The target was a ParA family protein.

Target sequence: MIIAHISPRTGGKTTSAGWQAHALHERGYPVIAYEADYSRQLTEWDTQAGGFPFPLQQQASPLFYKNVPPTMNPGQIGVVDCGHAEDHRTIVQSVLRVADLAILNTAPTTADIDRIERLPVRDLIDGIAVLRRDGAPPPTWVLLNRTVASAKATKQYREYLEDDLGWNVFTTTIPHRQMYAQSMLEPVTAKGSAYDALVTEMIERGLLPKTEDSR

Starting binder sequence: SLEERLEERKKRFPRYGRDIAALEAELEEMRDDRARARARDMIRFFQRKEREAGAEIIRLRAAL

Structure prediction before any mutation:
């Protein structure tokens, strides 16, 4: 299974990719991470943390769709840190061509929501369908990150994204906290985090492959 | 069709007013500066969407 973390611009996709990979690994999924961004932020994190507890590969290439799937083990979950859709369209398209799930990372701010509404991110995702084996766009879910304490305000942005713009939106949100903003210097323990709660929601929604037992 | 688009906009239009009112009520209860700033930003966002939807309803009715 391939999970693509994307954003229209800088939107916390590297943080989300790294934390989700750790949360999935701690839940017993066989995880591999893919660096698909020329910035190499995920790779730098792996180095600074003394090595992730799962493999990391460099795959920032427009040939991702061809080179990566044949190298994956059966049942393995690939977590991909994509480049920005605005700057690295060909790499992002290559990942989306083979992604089983896309996660669109955005903050619940006017600027970020306007960028999603006005930028052709949906056209990029829908437009790759003709190159996919199933002829359909990858299932895409919005993850609201860097949230501040206002459950009503966050709910209203979620409803706008769902009802007015037609996105699938996770109920789980990632709060704006130091532990997420500064994690790229340290090893991660994801149990009990917002990203651990996200994995629970993904299981409940049927977005992850079945495991023998999570309990 | 223009008629279907008009009906969709008319259904959504009252929700912007309700969202603004809910945010204004929540803003009165907030103490945290970052949360208050986010709520004000959202009020301005929905006020803009309300104006745009209202203007679109007028244009769509004039075209029909």
């Amino acid at each position: 299974m391939i999970i693509a973390h994307i954003s229209p611009r800088t939107g916390g996709k590297t943080t989300s990719a790294g934390w989700q990979a750790h949360a999935l690994h701690e839940r017993g999924y066989p995880v591999i991470a893919y660096e698909a961004d020329y910035s190499r932020q995920l790779t730098e994190w792996d180095t600074q943390a003394g090595g992730f507890p799962f493999p990391l590969q460099q795959q920032a290439s427009p040939l991702f769709y061809k080179n990566v799937p044949p190298t994956m083990n059966p049942g393995q979950i690939g977590v991909v840190d994509c480049g920005h859709a605005e700057d690295h369209r060909t790499i992002v398209q290559s990942v989306l061509r083979v992604a089983d799930l896309a996660i669109l990372n955005t903050a619940p701010t006017t600027a970020d929501i306007d960028r999603i509404e006005r930028l052709p991110v949906r056209d990029l995702i829908d437009g790759i369908a003709v190159l996919r084996r199933d002829g359909a766009p990858p299932p895409t879910w919005v993850l609201l990150n860097r949230t501040v304490a206002s459950a009503k305000a966050t709910k209203q942005y979620r409803e706008y994204l769902e009802d007015d713009l037609g996105w699938n939106v996770f109920t789980t949100t990632i709060p704006h906290r130091q532990m997420y903003a500064q994690s790229m210097l340290e090893p991660v323990t994801a149990k009990g985090s917002a990203y651990d709660a996200l994995v629970t929601e993904m299981i409940e929604r049927g977005l992850l492959p079945k495991t023998e037992d999570s309990r | 069709s223009l008629e279907e688009r008009l009906e969709e906009r008319k259904k959504r239009f009252p929700r912007y007013g309700r969202d603004i009112a809910a945010l204004e009520a929540e803003l009165e209860e907030m103490r945290d500066d970052r949360a208050r700033a986010r709520a004000r930003d959202m009020i301005r966002f929905f006020q803009r969407k309300e104006r745009e939807a209202g203007a679109e309803i007028i244009r769509l009715r004039a075209a029909l």

All structures and binding effects below came from computation, and none was measured.

Step 1. With D41N/F46L in place, predicted binding was weaker than for the starting design, which stayed as the baseline. These substitutions removed a negative charge and an aromatic ring from binder helix 2. Neither design could be placed reliably on the target, so contacts could not explain the difference.

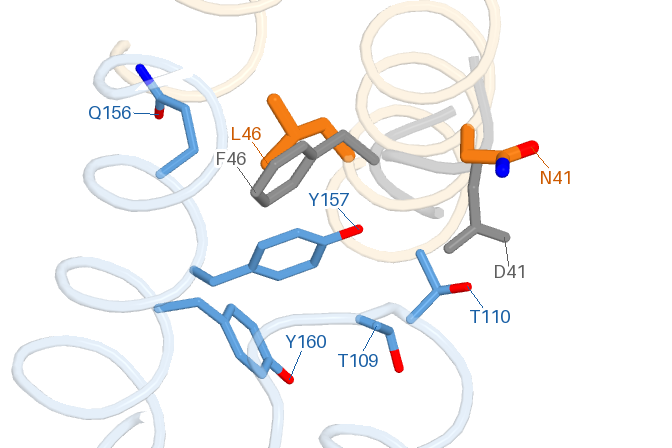
Binder substitutions D41N/F46L with target T109, T110, Q156, Y157 and Y160, showing old side chains in gray, new ones in orange and target residues in blue. Dashes in these pictures mark polar contacts in a single prediction; only those that persist from model to model count as bonds in the text.

Step 2. Introduced into the binder, D19N/A35S improved the predicted affinity and became part of the baseline. The binder now had a defined position, with N19 on helix 1 resting against target Q156 and S35 on helix 2 just grazing target V148. A neutral amide is generally cheaper to shield from water than a carboxylate, which may have helped at position 19, but the two substitutions were not tested separately.

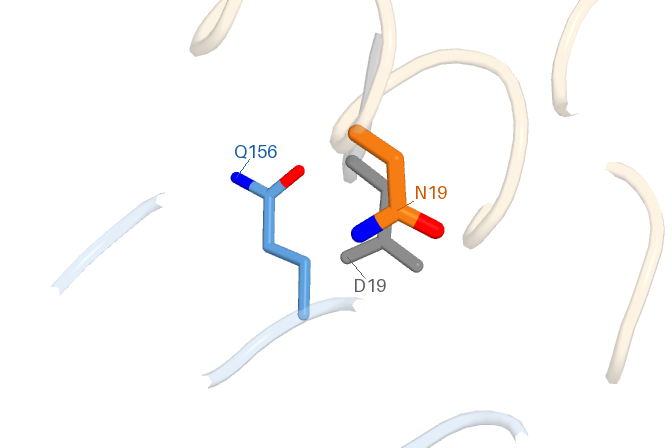
Binder substitution D19N with target Q156.

Step 3. M42Q seemed to help modelled binding greatly and was carried forward. On binder helix 2, the methionine had lain against target A153 and Y157. Glutamine kept both contacts and added hydrogen bonds to target Q156 and the backbone of target A153. The gain probably arose because glutamine has about the reach of methionine but ends in an amide, which could pair with nearby polar groups without giving up the packing.

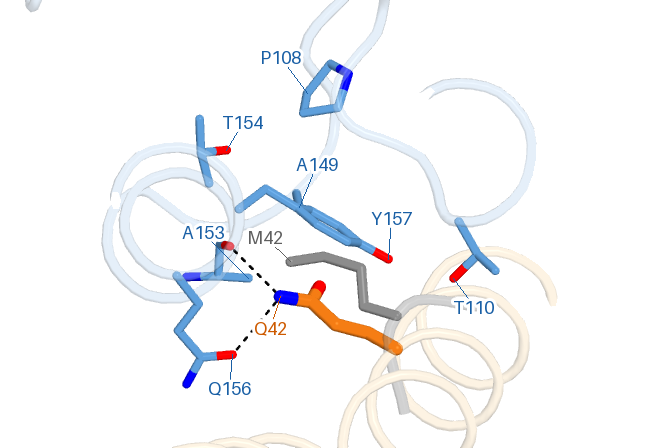
Binder substitution M42Q among target residues including A153, Q156 and Y157.

Step 4. R15D/A22I was estimated to diminish binding sharply and was dropped. On binder helix 1, R15 had formed salt bridges with target D163 and D164, while A22 had only brushed target Q156. The variant had no dependable placement. Turning a positive charge negative beside two aspartates was a likely cause, although the bulkier isoleucine could also have interfered.

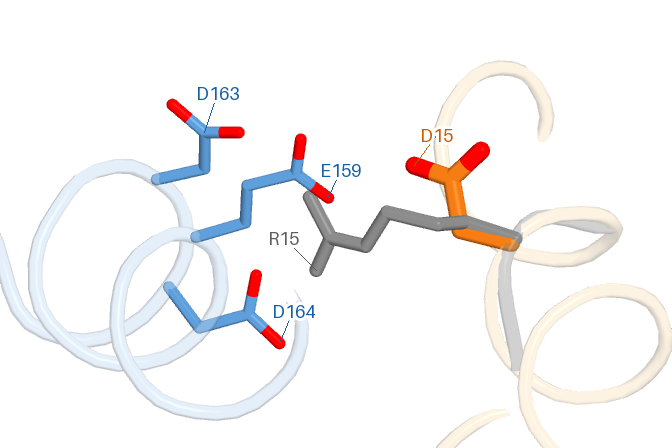
Binder substitution R15D, overlaid on the baseline pose, with target E159, D163 and D164.

Step 5. With L23N/E26S on helix 1, computed binding was weaker than for the baseline, which was retained. Binder L23 had packed against target Q156, and N23 hydrogen-bonded to it instead. However, the backbone of binder N19 lost its own hydrogen bond to that glutamine. Binder E26 had hydrogen-bonded to target S150, whereas the shorter serine found no lasting partner. The new bond apparently did not make up for these losses.

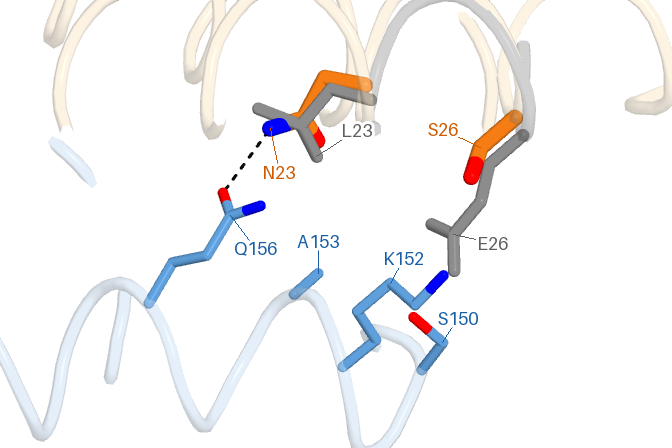
Binder substitutions L23N/E26S with target S150, K152, A153 and Q156.

Step 6. Introducing L23I/F46N/K49Y severely compromised the predicted affinity, and the baseline stood. Binder L23 and F46 had both leaned on target Q156, with F46 also meeting target Y160. Binder K49 had formed a salt bridge with target E117, and had both packed against and hydrogen-bonded to target Y160. No reliable complex emerged for the variant. Losing the ring at 46 and the charge at 49 plausibly weakened the hold of helix 2, though neither effect was isolated.

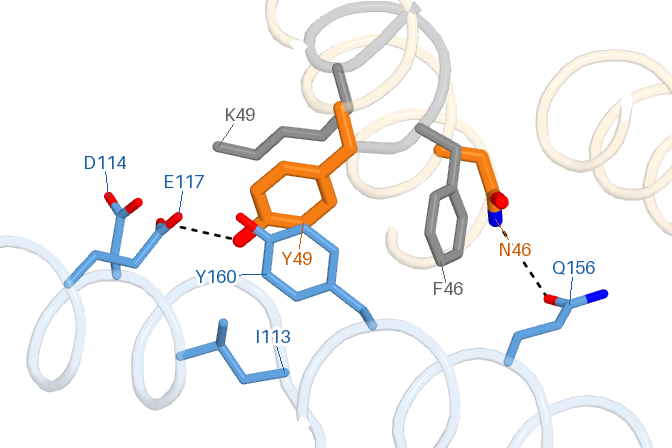
Binder substitutions F46N/K49Y with target I113, D114, E117, Q156 and Y160.

Step 7. K10Q seemed not to matter for predicted binding and was not kept. Neither lysine nor glutamine at this position on binder helix 1 made sustained contact with the target, consistent with a charge that the interface did not use.

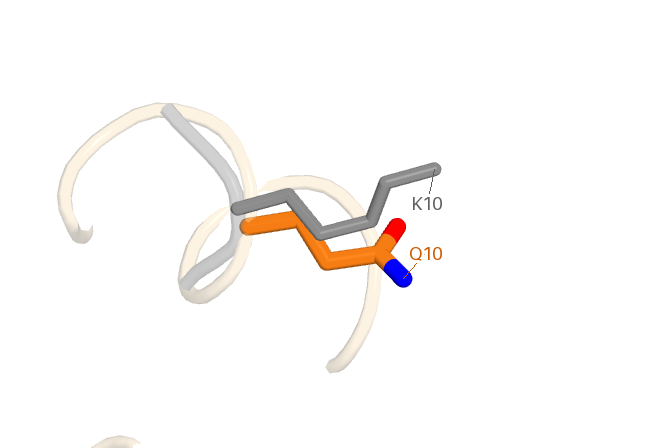
Binder substitution K10Q, with no target residue close enough to draw.

Step 8. The model estimated that E26I/R38Y/F45K greatly diminished binding, so it was discarded. On binder helix 2, F45 had nestled among target T110, I113, D114, Y157 and Y160, and R38 had rested on target V148. The variant could not be positioned with confidence. Lysine was probably a poor replacement for a ring in that partly nonpolar patch, and isoleucine could not reproduce the hydrogen bond from binder E26 to target S150.

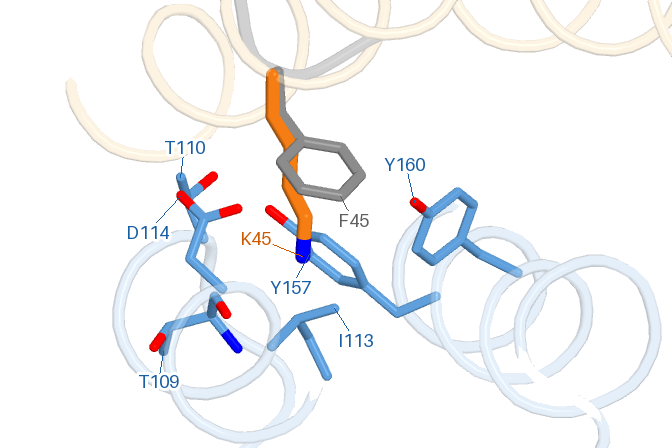
Binder substitution F45K, overlaid on the baseline pose, with target T109, T110, I113, D114, Y157 and Y160.

Step 9. With S1G in place, expected binding was about the same as for the baseline, so serine stayed. This residue sat in a loop at the binder's N-terminus and had no persistent target contact in either form.

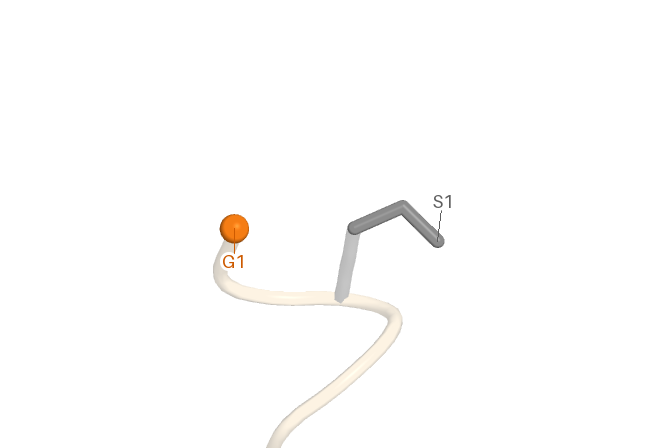
Binder substitution S1G, with no target residue near enough to show.

Step 10. Once introduced, L23D/F45K gave a much poorer computed affinity and was rejected. It put charges in place of two nonpolar binder side chains, one against target Q156 and the other in the patch around target I113, Y157 and Y160. As in step 8, no clear binding mode remained. The repeat cast suspicion on F45K, but burying an aspartate at 23 could have been costly too.

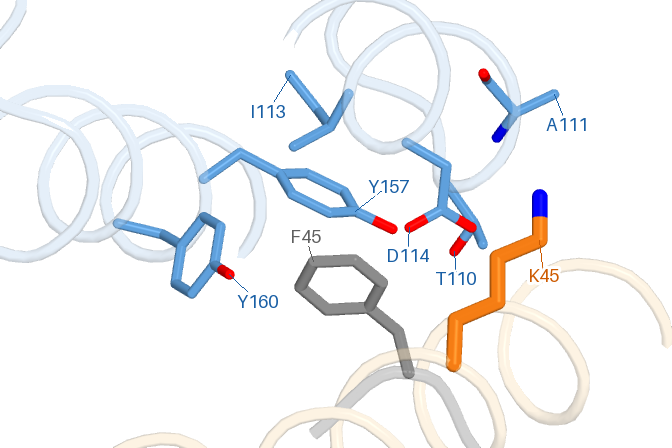
Binder substitution F45K, overlaid on the baseline pose, with target T110, A111, I113, D114, Y157 and Y160.

Step 11. E29Q appeared to make no real difference to modelled binding, and the baseline was unchanged. Although it lay only about a helical turn beyond binder E26, position 29 did not steadily engage the target as either an acid or an amide.

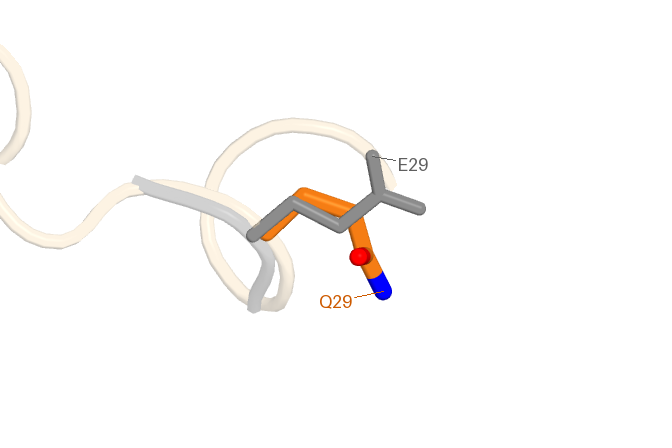
Binder substitution E29Q, with no target residue within drawing range.

Step 12. R15W/F46I/K49Y was estimated to reduce binding heavily and was set aside. The variant lacked a trustworthy placement. It had lost the positive charges that paired with target D163, D164 and E117, along with the ring that lay against target Q156 and Y160. Large aromatic side chains probably could not stand in for the salt bridges, although the share of each substitution was unknown.

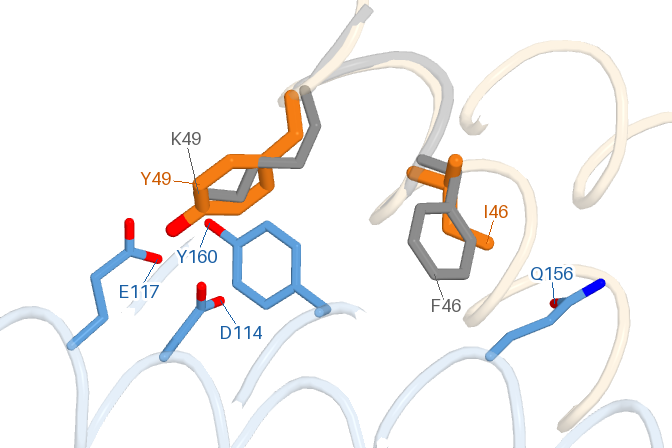
Binder substitutions F46I/K49Y, overlaid on the baseline pose, with target D114, E117, Q156 and Y160.

Step 13. With E3R/E8I/P14A in place, predicted binding was stronger than for the baseline, and all three substitutions were adopted. None of these positions on binder helix 1 held a steady target contact before or after, so their contacts did not explain the gain. Alanine suits a helix better than proline and might have steadied the segment next to binder R15, but that idea was not tested on its own.

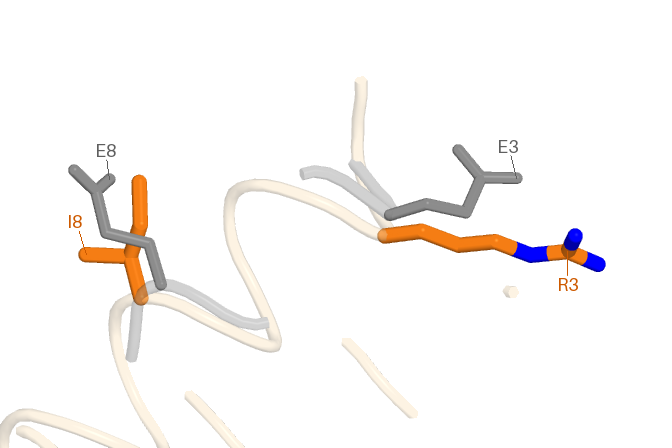
Binder substitutions E3R/E8I, with no target residue close enough to draw.

Step 14. Introduced into the new baseline, E50R left the predicted affinity essentially conserved and was not retained. Despite following binder K49 on helix 2, neither side chain had a stable partner on the target. Neighbours in a helix point in different directions, which may explain why a charge reversal was tolerated.

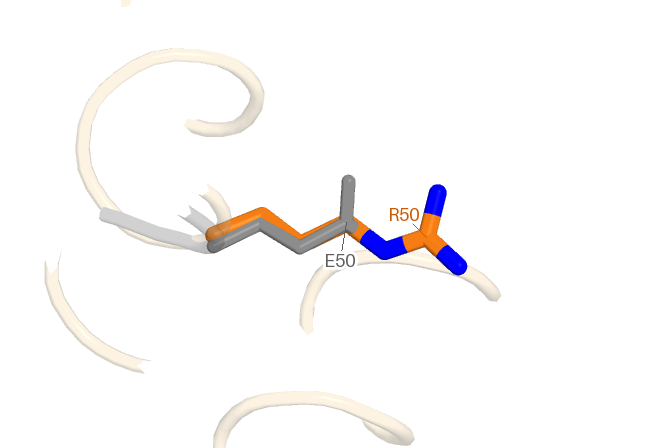
Binder substitution E50R, with no target residue near enough to show.

Step 15. E26K/R38E/Q42Y seemed to hurt computed binding badly and was dropped. Binder K26 lost the hydrogen bond to target S150, while E38 still rested on target V148. Binder Y42 stayed against target A153 and Y157, but traded the bonds to target A153 and Q156 for one to the backbone of target P108. Binder F46 also lost contact with target Y160. The larger tyrosine may have disturbed the local fit, though the two charge reversals could have contributed.

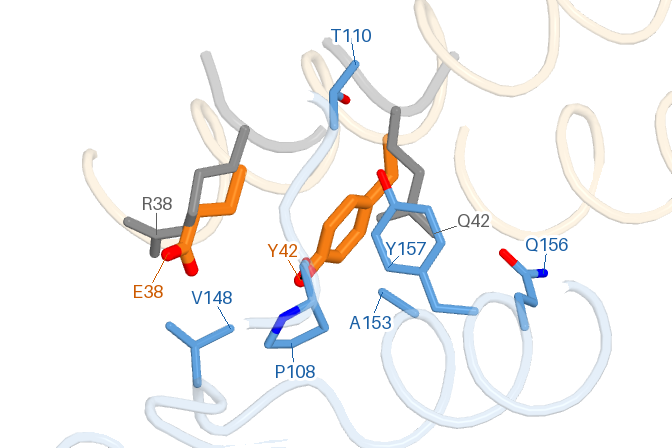
Binder substitutions R38E/Q42Y with target P108, T110, V148, A153, Q156 and Y157.

Step 16. By the model's estimate, E26M/F45H diminished binding greatly, and it was not adopted. The variant had no well-defined position on the target. Methionine lacked the carboxylate that had suited target S150. Histidine kept a ring at binder position 45, but a smaller and more polar one, which may have fitted poorly against target I113, Y157 and Y160.

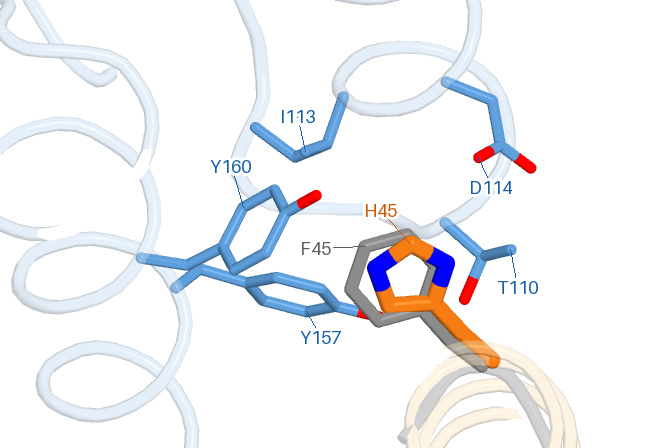
Binder substitution F45H, overlaid on the baseline pose, with target T110, I113, D114, Y157 and Y160.

The best design overall was the baseline from step 13, carrying E3R/E8I/P14A/D19N/A35S/M42Q. It had a confidently modelled interface and was predicted to bind far better than the start.

Final binder sequence: SLRERLEIRKKRFARYGRNIAALEAELEEMRDDRSRARARDQIRFFQRKEREAGAEIIRLRAAL

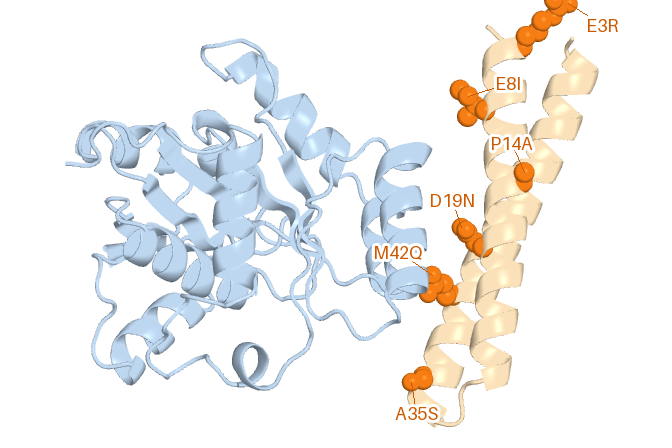
The whole final complex, with the target in pale blue, the binder in pale orange and side chains that differ from the start as orange spheres.

For this target, the predictions favored aromatic packing bordered by well-placed polar groups. On binder helix 2, that meant F45 against target I113, Y157 and Y160, and F46 against target Q156 and Y160. Glutamine at binder position 42, which both packed and hydrogen-bonded, gave the only gain traced to a single substitution. On binder helix 1, the favored residues were a neutral N19 and a nonpolar L23 beside target Q156, with E26 reaching target S150. Binder Y16 added contacts with target Y160 and D164, and binder R38 with target V148.

The predictions also favored positive side chains opposite the target's acids: binder R12 and R15 at target D164, binder R48 at target D114 (despite nearby target R118), and binder K49 at target E117. They argued against charged or polar replacements at binder positions 23 and 45, loss of the ring at 46, loss of positive charge at 15 or 49, and giving up the hydrogen bonds at 26 and 42, although these warnings rested largely on substitutions made in combination.